Client: The target is bacterial ribonuclease H: MNSDNTWSALRKDVYIYTDGGCHGNPGPGAWAALLRWQGQEKGFSGFDPQTTNNRMELMAAIHGLGQLKRPMTVHLYSDSQYVVKGMTSYIADWRCNNWQTAVKKKIKNLDLWQELDRLNQKHHVTWHWVRGHDGHLENEYVDGLVQKTIKTHLDKATSSSHVIL

The starting nanobody, numbered sequentially along its chain, is: QVKLEESGGGSVQAGGSLRLSCAASGHISSIHVMGWFRQVPGKEREGVARINSVSGSTWYADSVRDRFTISQDNAKNTVYLQMNSLKLEDTAIYYCTLLAALRDDGNLLIRVWGQGTQVTVSS

Predicted starting complex, target first:
């Protein structure tokens, strides 16, 4: 009687759904990713006490792709135009221009862009931009995981050894 | 282990209303998404509405926006779909679905589908 997701056992592609956010910008934040492969789905998240929305969106994609042990065909879904446009429209020019803006400063979040570019080149990744209204249950799940991850870590900070009056 | 039970389907004339319910039995984590898909025979399932257990955030397909309302009762692990101003094209089998962590501290997820409930809209 098991109605588990058996149709995915016939697919070799990996599906990754990402989200990131923070309270304040900058402020405490989290990233989350959901990976689906061969009928199995796994969620991952992490907390950063002082970060930005864009850094957490990049981190979600980095950690999502970073779970893969070998080159894979990947469909990655993000609601971040920053991440998706960066990877699909700007990354080649950034490489050619020594990762600089028009005013000869390094692009923001260079450390994360370089790592994401490395992972993108390791795998065959199709980047899908999704509006937050596009009906992917998986993107809604990772949004909830981000919010819970932030709340859990903030609650630990206020209720544990960090609370001194 | 986790099962979904849908109810509230049936037949109604165009312009009428129906209310679907979906109750999850078994243990589910506080982080989950529940929602409704529908399927017309011969077509792929399409998303209708979903709700996030953590934020209460909702989403609706454009074809049902302003006519359908999803809500939740987390104490009962139940979601409701209020369907107003029903149209002939709303005729379909409606499936409840759940995506949740298997354990509160684990990263393995489960995806559960209900058996479906028929909604038929006639002129």
């Amino acid at each position: 009687m098991n109605s588990d997701n058996t149709w995915s056992a016939l697919r070799k592609d990996v599906y990754i759904y990402t989200d990131g956010g923070c309270h304040g910008n900058p402020g405490p934040g989290a990233w989350a990713a959901l990976l689906r492969w061969q009928g199995q789905e796994k969620g991952f998240s992490g907390f950063d006490p002082q970060t930005t929305n864009n850094r957490m969106e990049l981190m979600a994609a980095i950690h999502g792709l970073g779970q893969l042990k070998r080159p894979m065909t990947v469909h990655l879904y993000s609601d971040s135009q920053y991440v998706v446009k960066g990877m699909t429209s700007y990354i080649a020019d950034w490489r050619c221009n020594n990762w600089q803006t028009a005013v000869k400063k390094k692009i923001k979040n260079l450390d994360l862009w370089q790592e994401l570019d490395r992972l993108n080149q390791k795998h065959h990744v199709t980047w899908h931009w999704v509006r937050g209204h596009d009906g992917h249950l998986e993107n809604e799940y990772v949004d909830g995981l981000v919010q819970k991850t932030i709340k859990t870590h903030l609650d630990k900070a206020t209720s544990s050894s960090h609370v001194i009056l | 282990q986790v099962k979904l039970e849908e109810s509230g389907g049936g037949s109604v004339q165009a312009g009428g209303s129906l209310r679907l319910s979906c109750a999850a039995s078994g243990h589910i984590s506080s982080i989950h998404v529940m929602g409704w898909f529908r399927q017309v025979p011969g077509k792929e399932r399409e998303g209708v509405a979903r709700i996030n257990s953590v934020s209460g955030s909702t989403w609706y397909a454009d074809s049902v926006r302003d006519r359908f309302t999803i809500s939740q009762d987390n104490a009962k692990n139940t979601v409701y779909l209020q369907m107003n101003s029903l149209k002939l094209e709303d005729t379909a089998i409606y499936y409840c679905t759940l995506l949740a962590a298997l354990r509160d501290d684990g990263n393995l997820l489960i995806r559960v589908w209900g058996q479906g409930t028929q909604v038929t809209v006639s002129s």

Consultant: Every structure and binding outcome here is a computer prediction rather than a measurement.

Client: Evaluate leucine 108 to proline with leucine 109 to valine. The binder's Leu108 rests on target Gln40 and Lys42, while its Leu109 contacts target Leu34, Glu41, Lys42 and Tyr141.

Consultant: This mutant probably outperforms the start and becomes the parent, the design that further replacements build on. Pro108 has no steady contact. Val109 keeps target Leu34, Glu41 and Lys42 but loses Tyr141 and a backbone hydrogen bond to Glu41. Binder Ser30 gains a bond to target Lys148, though the contacts hardly explain the improvement.

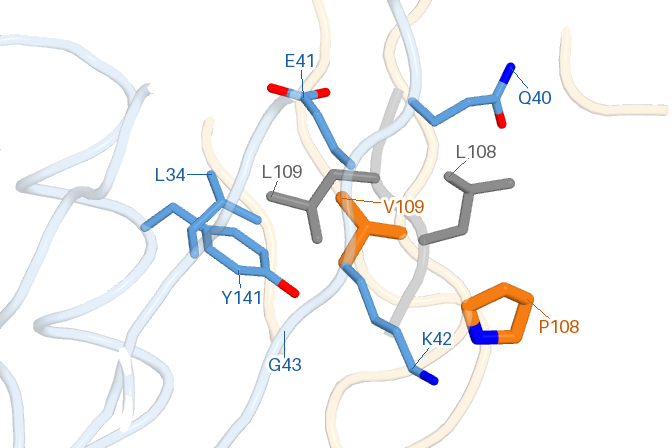
Leucine 108 to proline and leucine 109 to valine near target Leu34, Glu41 and Lys42, with old side chains gray, new ones orange and target residues blue. Each close-up shows one of several predicted models, with close polar atoms joined by dashes; the text goes by what most predictions agree on, which may be fewer bonds.

Client: Does alanine 101 to leucine with glycine 106 to lysine make a better binder? Both old residues graze target Tyr141.

Consultant: No, it is predicted to be much poorer. Leu101 reaches target Tyr141 and Leu145, but the pose shifts and binder Ile31 loses those same partners. Lys106 finds no steady contact. The added bulk may simply displace existing packing.

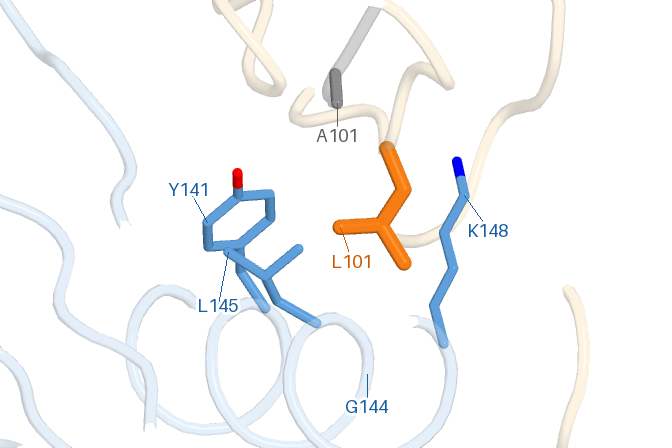
Alanine 101 to leucine near target Tyr141 and Leu145.

Client: Stronger, weaker or unchanged: serine 30 to valine with valine 33 to alanine? Ser30 hydrogen-bonds to target Lys148, and Val33 sits against target Leu137, Glu140 and Tyr141.

Consultant: Much weaker, by prediction, with no reliable pose. Valine lacks serine's hydroxyl and alanine covers less of the target helix, so either replacement could be responsible.

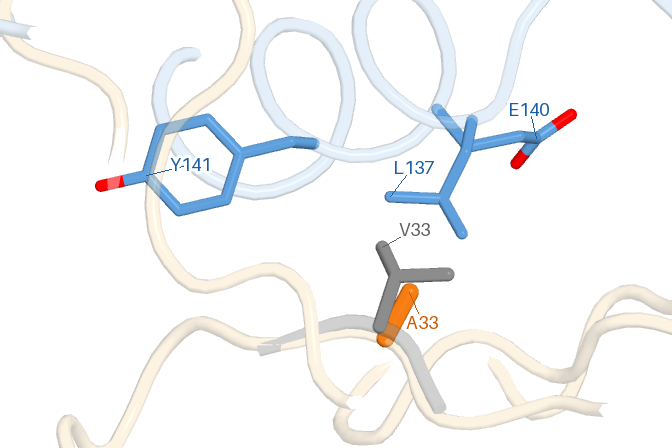
Valine 33 to alanine, overlaid on the parent's pose, near target Leu137, Glu140 and Tyr141.

Client: Gain, loss or no change from valine 33 to threonine with serine 57 to isoleucine? Val33 has those same three partners, while Ser57 in CDR2 skims target Glu140.

Consultant: A predicted loss. Ile57 reaches target His133, but Thr33 loses Tyr141, and hydrogen bonds to the target backbone at Glu140 and His133 disappear. Threonine has nearly valine's shape, so its polarity may suit this spot poorly.

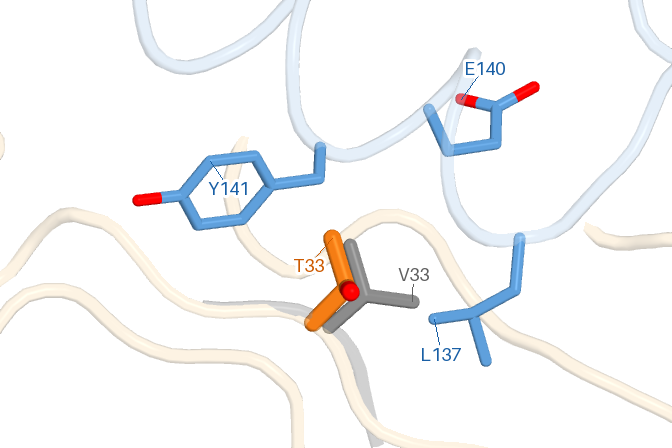
Valine 33 to threonine beside target Leu137, Glu140 and Tyr141.

Client: Evaluate leucine 99 to threonine with glycine 106 to lysine. In CDR3, Leu99 lies against target Leu137, Glu138 and Tyr141, and Gly106 brushes target Gly43, Tyr141 and Leu145.

Consultant: It probably underperforms the parent badly, and no convincing pose emerges. Losing leucine's hydrophobic coverage is a plausible cause, although Lys106 has now appeared in two poor mutants.

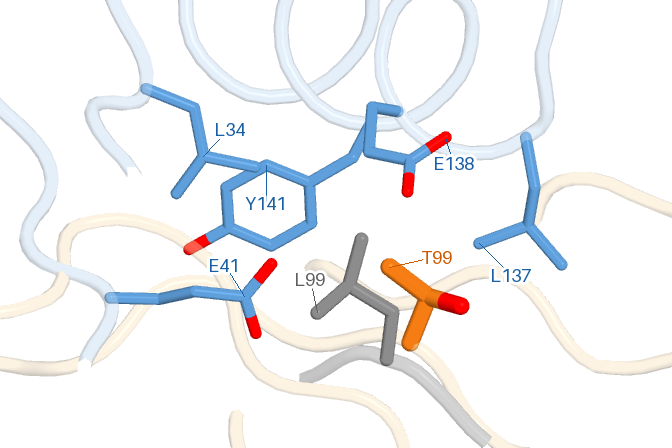
Leucine 99 to threonine, overlaid on the parent's pose, near target Leu137, Glu138 and Tyr141.

Client: Is the binder better with histidine 32 to tyrosine and leucine 102 to arginine? Neither old residue touches the target consistently.

Consultant: Yes, it is predicted to be better, and it becomes the parent. Neither new residue makes steady contact, but binder Ala101 and Val109 now meet target Tyr141. The benefit may come indirectly, through loop shape.

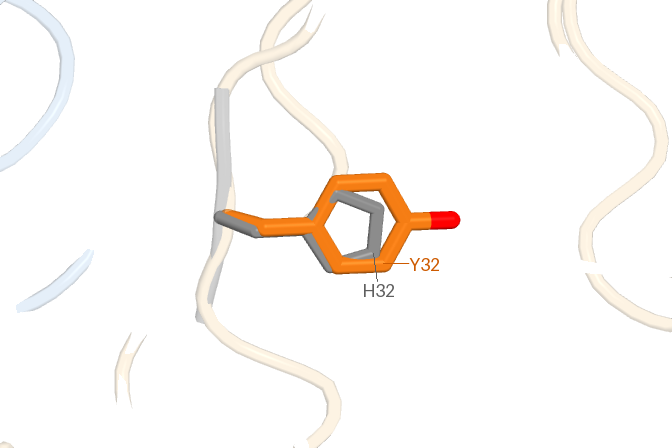
Histidine 32 to tyrosine, with no target residue near enough to draw.

Client: How would you classify alanine 100 to arginine with asparagine 107 to leucine? Ala100 grazes target Tyr141, and Asn107 hydrogen-bonds to the backbone of target Gly43.

Consultant: As a much weaker predicted binder. Arg100 still only grazes, while Leu107 contacts target Lys42 and Gly43 without that bond. The pose shifts, and binder Val54, Trp59 and Ala101 each lose an interaction, which may add to the cost.

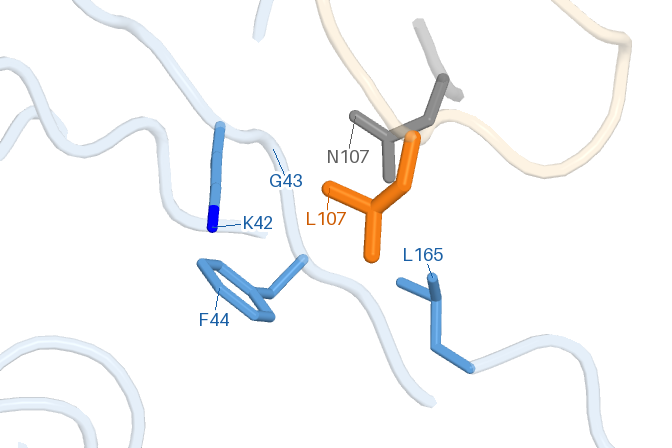
Asparagine 107 to leucine near target Lys42, Gly43 and Phe44.

Client: Gain, loss or no change from isoleucine 31 to proline, serine 55 to lysine and alanine 100 to asparagine? Ile31 leans on target Tyr141 and Lys148; the other two lightly touch target Asp143 and Tyr141, respectively.

Consultant: A large predicted loss, despite a salt bridge from Lys55 to target Asp143. Pro31 keeps both partners and adds target Gly144, and Asn100 stays marginal. The pose moves and binder Val54 and Trp59 again lose interactions, perhaps because proline constrains CDR1.

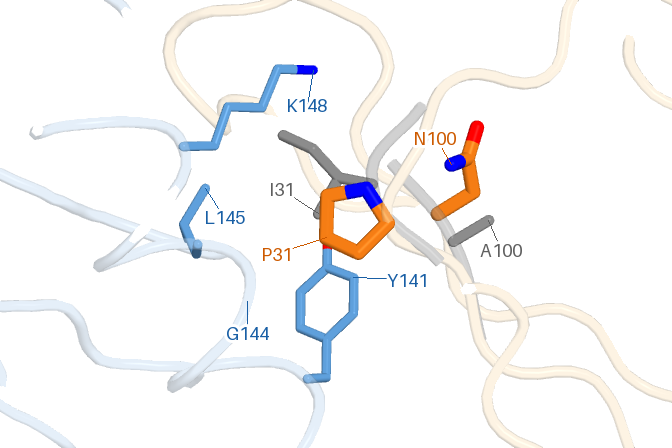
Isoleucine 31 to proline and alanine 100 to asparagine near target Tyr141, Gly144 and Lys148.

Client: Evaluate serine 30 to asparagine, alanine 100 to arginine and asparagine 107 to leucine. Ser30 bonds to target Lys148, Ala100 skims target Tyr141, and Asn107 bonds to target Gly43.

Consultant: It probably outperforms the parent, and all three replacements carry forward. In a shifted pose, Leu107 meets target Gly43 and Leu145, binder Tyr32 covers target Tyr141 and Gly144 as Ile31 withdraws, and framework Phe37 reaches target Trp7. Only Asn30 separates this from the earlier Arg100 and Leu107 mutant, so it makes the difference in this background. Like Arg100, it has no steady contact; releasing target Lys148 may let the binder resettle.

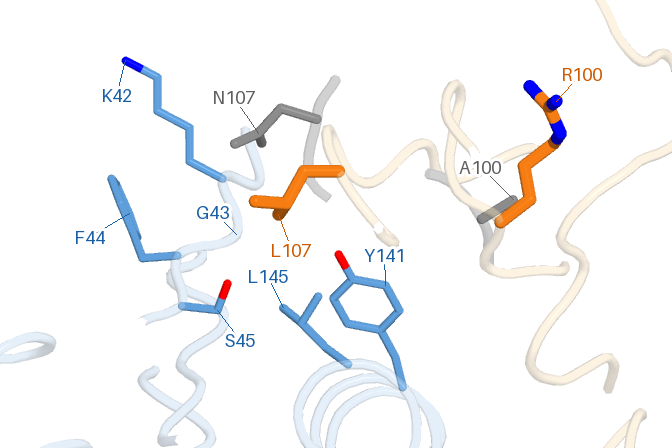
Asparagine 107 to leucine and alanine 100 to arginine near target Gly43, Tyr141 and Leu145.

Client: Do tyrosine 32 to leucine, valine 33 to serine and glycine 106 to phenylalanine improve the binder? Tyr32 covers target Tyr141 and Gly144, Val33 touches target Leu137 and Glu140, and Gly106's backbone bonds to target Tyr141.

Consultant: No, binding is expected to be far poorer, with no dependable pose. CDR1 probably loses useful packing, and phenylalanine may crowd a close backbone approach in CDR3.

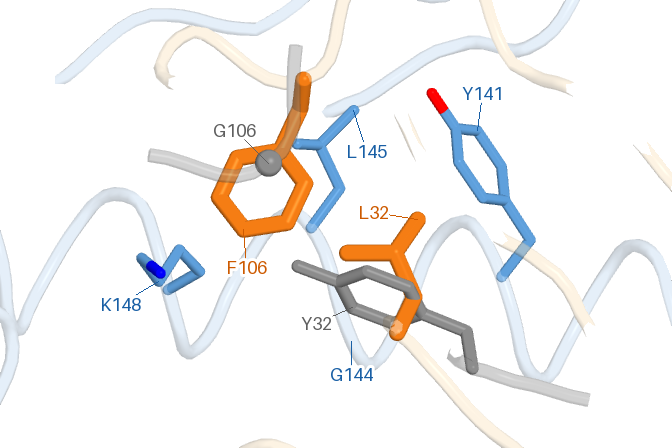
Glycine 106 to phenylalanine and tyrosine 32 to leucine near target Tyr141, Gly144 and Leu145.

Client: Stronger, weaker or unchanged: tyrosine 32 to phenylalanine, aspartate 104 to serine and proline 108 to asparagine? Tyr32 lies on target Tyr141 and Gly144, Asp104 brushes target Lys148, and Pro108 has no steady partner.

Consultant: Weaker, as modelled. All three positions keep their contact patterns, and binder Leu107 even adds target Phe44, so contacts don't explain it. Tyrosine's hydroxyl, aspartate's charge or proline's rigidity could matter.

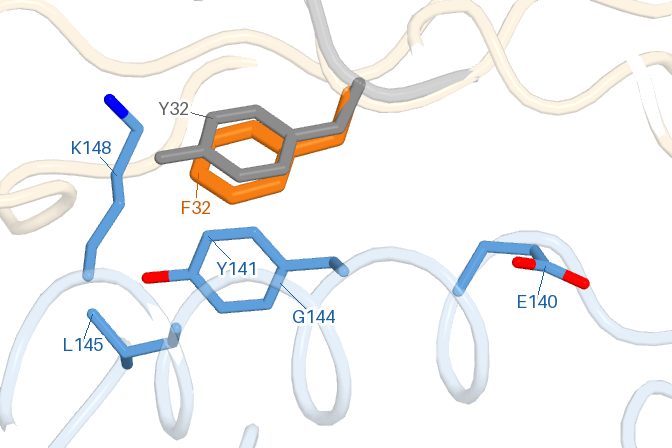
Tyrosine 32 to phenylalanine beside target Tyr141 and Gly144.

Client: Gain, loss or no change from tyrosine 32 to histidine, leucine 107 to glycine and valine 109 to leucine? On the target, the first touches Tyr141 and Gly144, the second Gly43 and Leu145, and the third Leu34, Glu41, Lys42 and Tyr141.

Consultant: A large computed loss, leaving the pose uncertain. Earlier parents accommodated His32 and Leu109, which casts suspicion on removing the side chain at 107, although their pose differed.

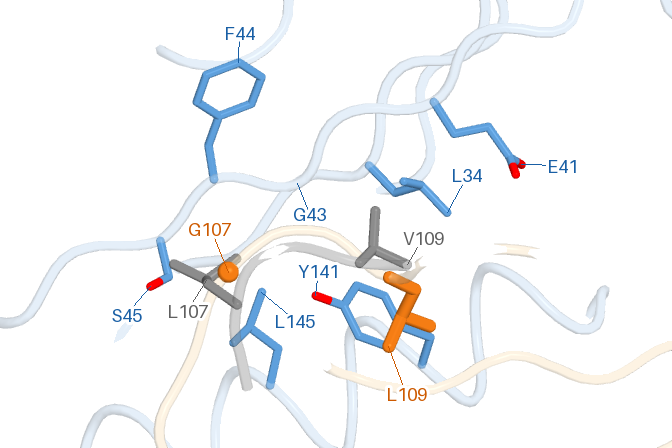
Valine 109 to leucine and leucine 107 to glycine, overlaid on the parent's pose, near target Leu34, Gly43 and Leu145.

Client: Evaluate glycine 35 to histidine with threonine 97 to isoleucine. Both old residues only just reach target Leu137.

Consultant: It probably falls far below the parent, and no trustworthy pose is found. Larger side chains may fill the space that target Leu137 needs or disturb the nanobody's fold.

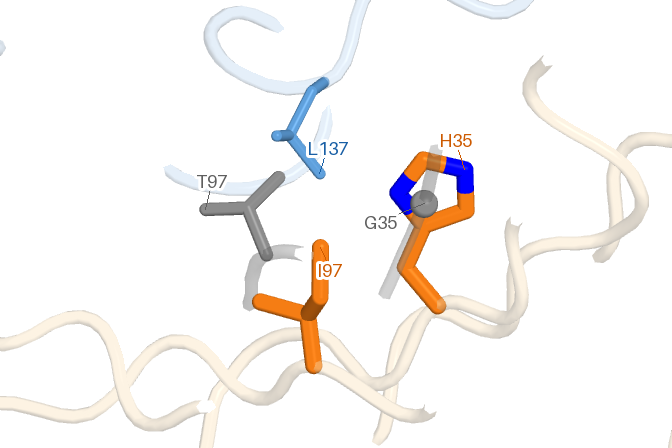
Glycine 35 to histidine and threonine 97 to isoleucine near target Leu137.

Client: Is the binder better with asparagine 30 to glycine, valine 109 to isoleucine and isoleucine 110 to glutamate? Only Val109 has steady partners: target Leu34, Glu41, Lys42 and Tyr141.

Consultant: No, it is predicted to be much poorer, without a settled pose. Extra bulk at 109 could interfere, or the other replacements could alter loop shape.

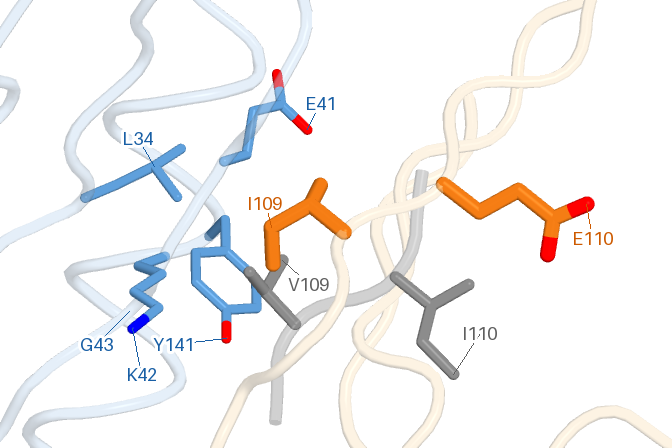
Valine 109 to isoleucine and isoleucine 110 to glutamate near target Leu34, Glu41 and Tyr141.

Client: Classify arginine 100 to alanine, leucine 107 to aspartate and valine 109 to leucine. Arg100 lacks steady contact, Leu107 touches target Gly43 and Leu145, and Val109 has those same four partners.

Consultant: Much weaker in prediction, with no clear pose. Placing aspartate's charge against hydrophobic target Leu145 is a likely penalty, though this mutant doesn't isolate it.

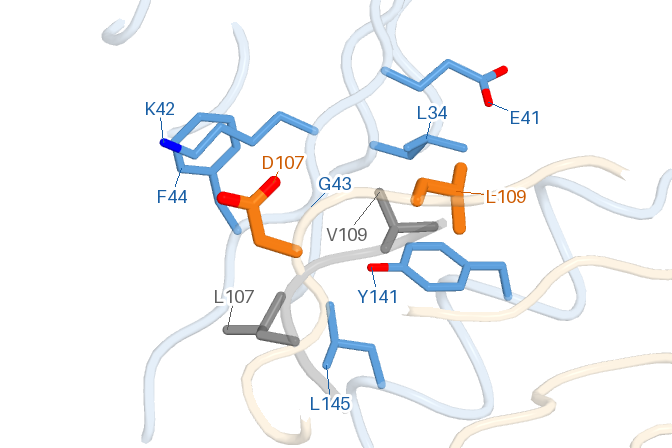
Valine 109 to leucine and leucine 107 to aspartate near target Leu34, Gly43 and Leu145.

Client: Gain, loss or no change from arginine 50 to leucine, asparagine 52 to serine and valine 109 to leucine? Arg50 hydrogen-bonds to target Asn5 and the Gly135 backbone, Asn52 bonds to target Glu140, and Val109 sits by target Leu34 and Tyr141.

Consultant: A heavy predicted loss, with no credible pose. Leucine cannot supply arginine's hydrogen bonds, and serine may be too short to reach target Glu140.

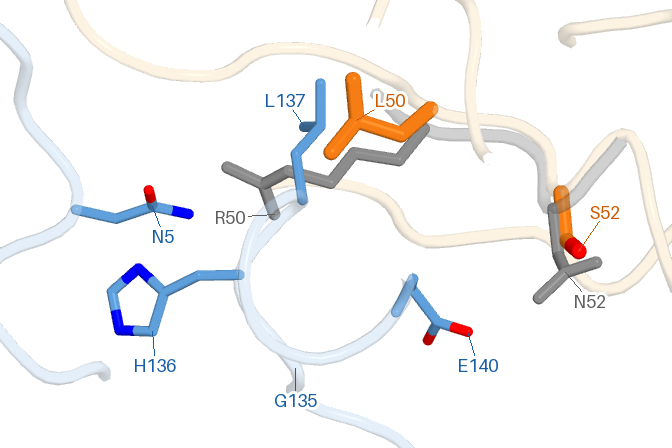
Arginine 50 to leucine and asparagine 52 to serine, overlaid on the parent's pose, near target Asn5, Gly135 and Glu140.

Client: Evaluate asparagine 52 to histidine, aspartate 104 to tryptophan and glycine 106 to aspartate. Asn52 bonds to target Glu140, Asp104 skims target Lys148, and Gly106 bonds to target Tyr141.

Consultant: It probably underperforms the parent by a wide margin, and its placement is unresolved. All three residues grow, which could disrupt both hydrogen bonds.

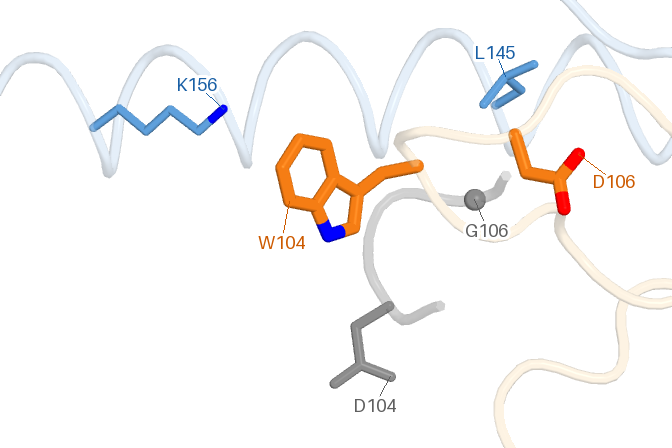
Aspartate 104 to tryptophan and glycine 106 to aspartate, overlaid on the parent's pose, near target Leu145 and Lys156.

Client: Does arginine 50 to phenylalanine with valine 109 to phenylalanine make a better binder? Besides its hydrogen bonds, Arg50 lies along target His136 and Leu137; Val109 touches target Leu34, Glu41, Lys42 and Tyr141.

Consultant: No, predicted binding is far poorer, with no reliable pose. The ring at 50 cannot replace those bonds, and the one at 109 may be too large.

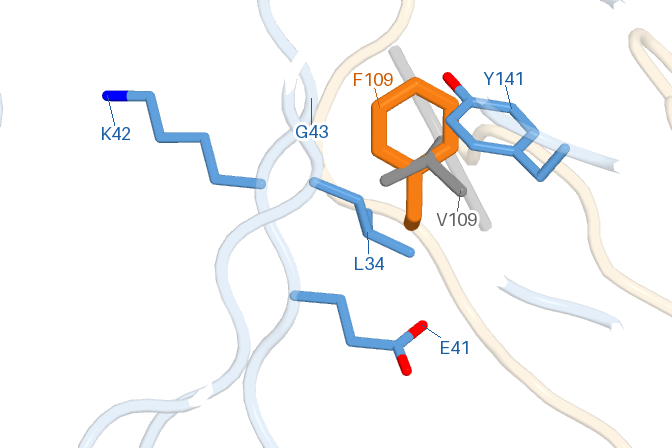
Valine 109 to phenylalanine near target Leu34, Glu41, Lys42 and Tyr141.

Client: Which design is best overall?

Consultant: The one carrying Asn30, Tyr32, Arg100, Arg102, Leu107, Pro108 and Val109. It is predicted to bind far better than the start, with a confidently modelled interface: QVKLEESGGGSVQAGGSLRLSCAASGHISNIYVMGWFRQVPGKEREGVARINSVSGSTWYADSVRDRFTISQDNAKNTVYLQMNSLKLEDTAIYYCTLLRARRDDGLPVIRVWGQGTQVTVSS

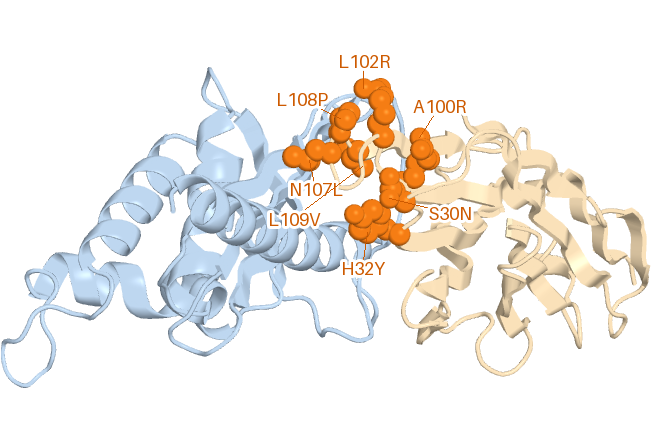
The whole final complex, with the target pale blue, the binder pale orange and side chains that differ from the start as orange spheres.

Client: What does this target want from a binder?

Consultant: The predictions favor hydrophobic coverage of target Leu137, Tyr141 and Leu145 and the neighboring strands. The binder supplies it with tyrosine at 32, valines at 33 and 109, and leucines at 99 and 107. Its framework aromatics Phe37 and Trp113 meet target Trp7.

Polar partners surround that core. Binder Arg50 bonds to target Asn5 and Gly135, and binder Asn52 to target Glu140. Salt bridges join binder Arg111 to target Glu41 and Glu138, and binder Glu44 to target Arg11.

Because replacements come in groups, single-position rules remain inferences. Still, the predictions favor keeping glycine at 35 and 106, and avoiding smaller or polar residues at 33 and 99, negative charge at 107, extra bulk at 109 and hydrophobic replacements for Arg50.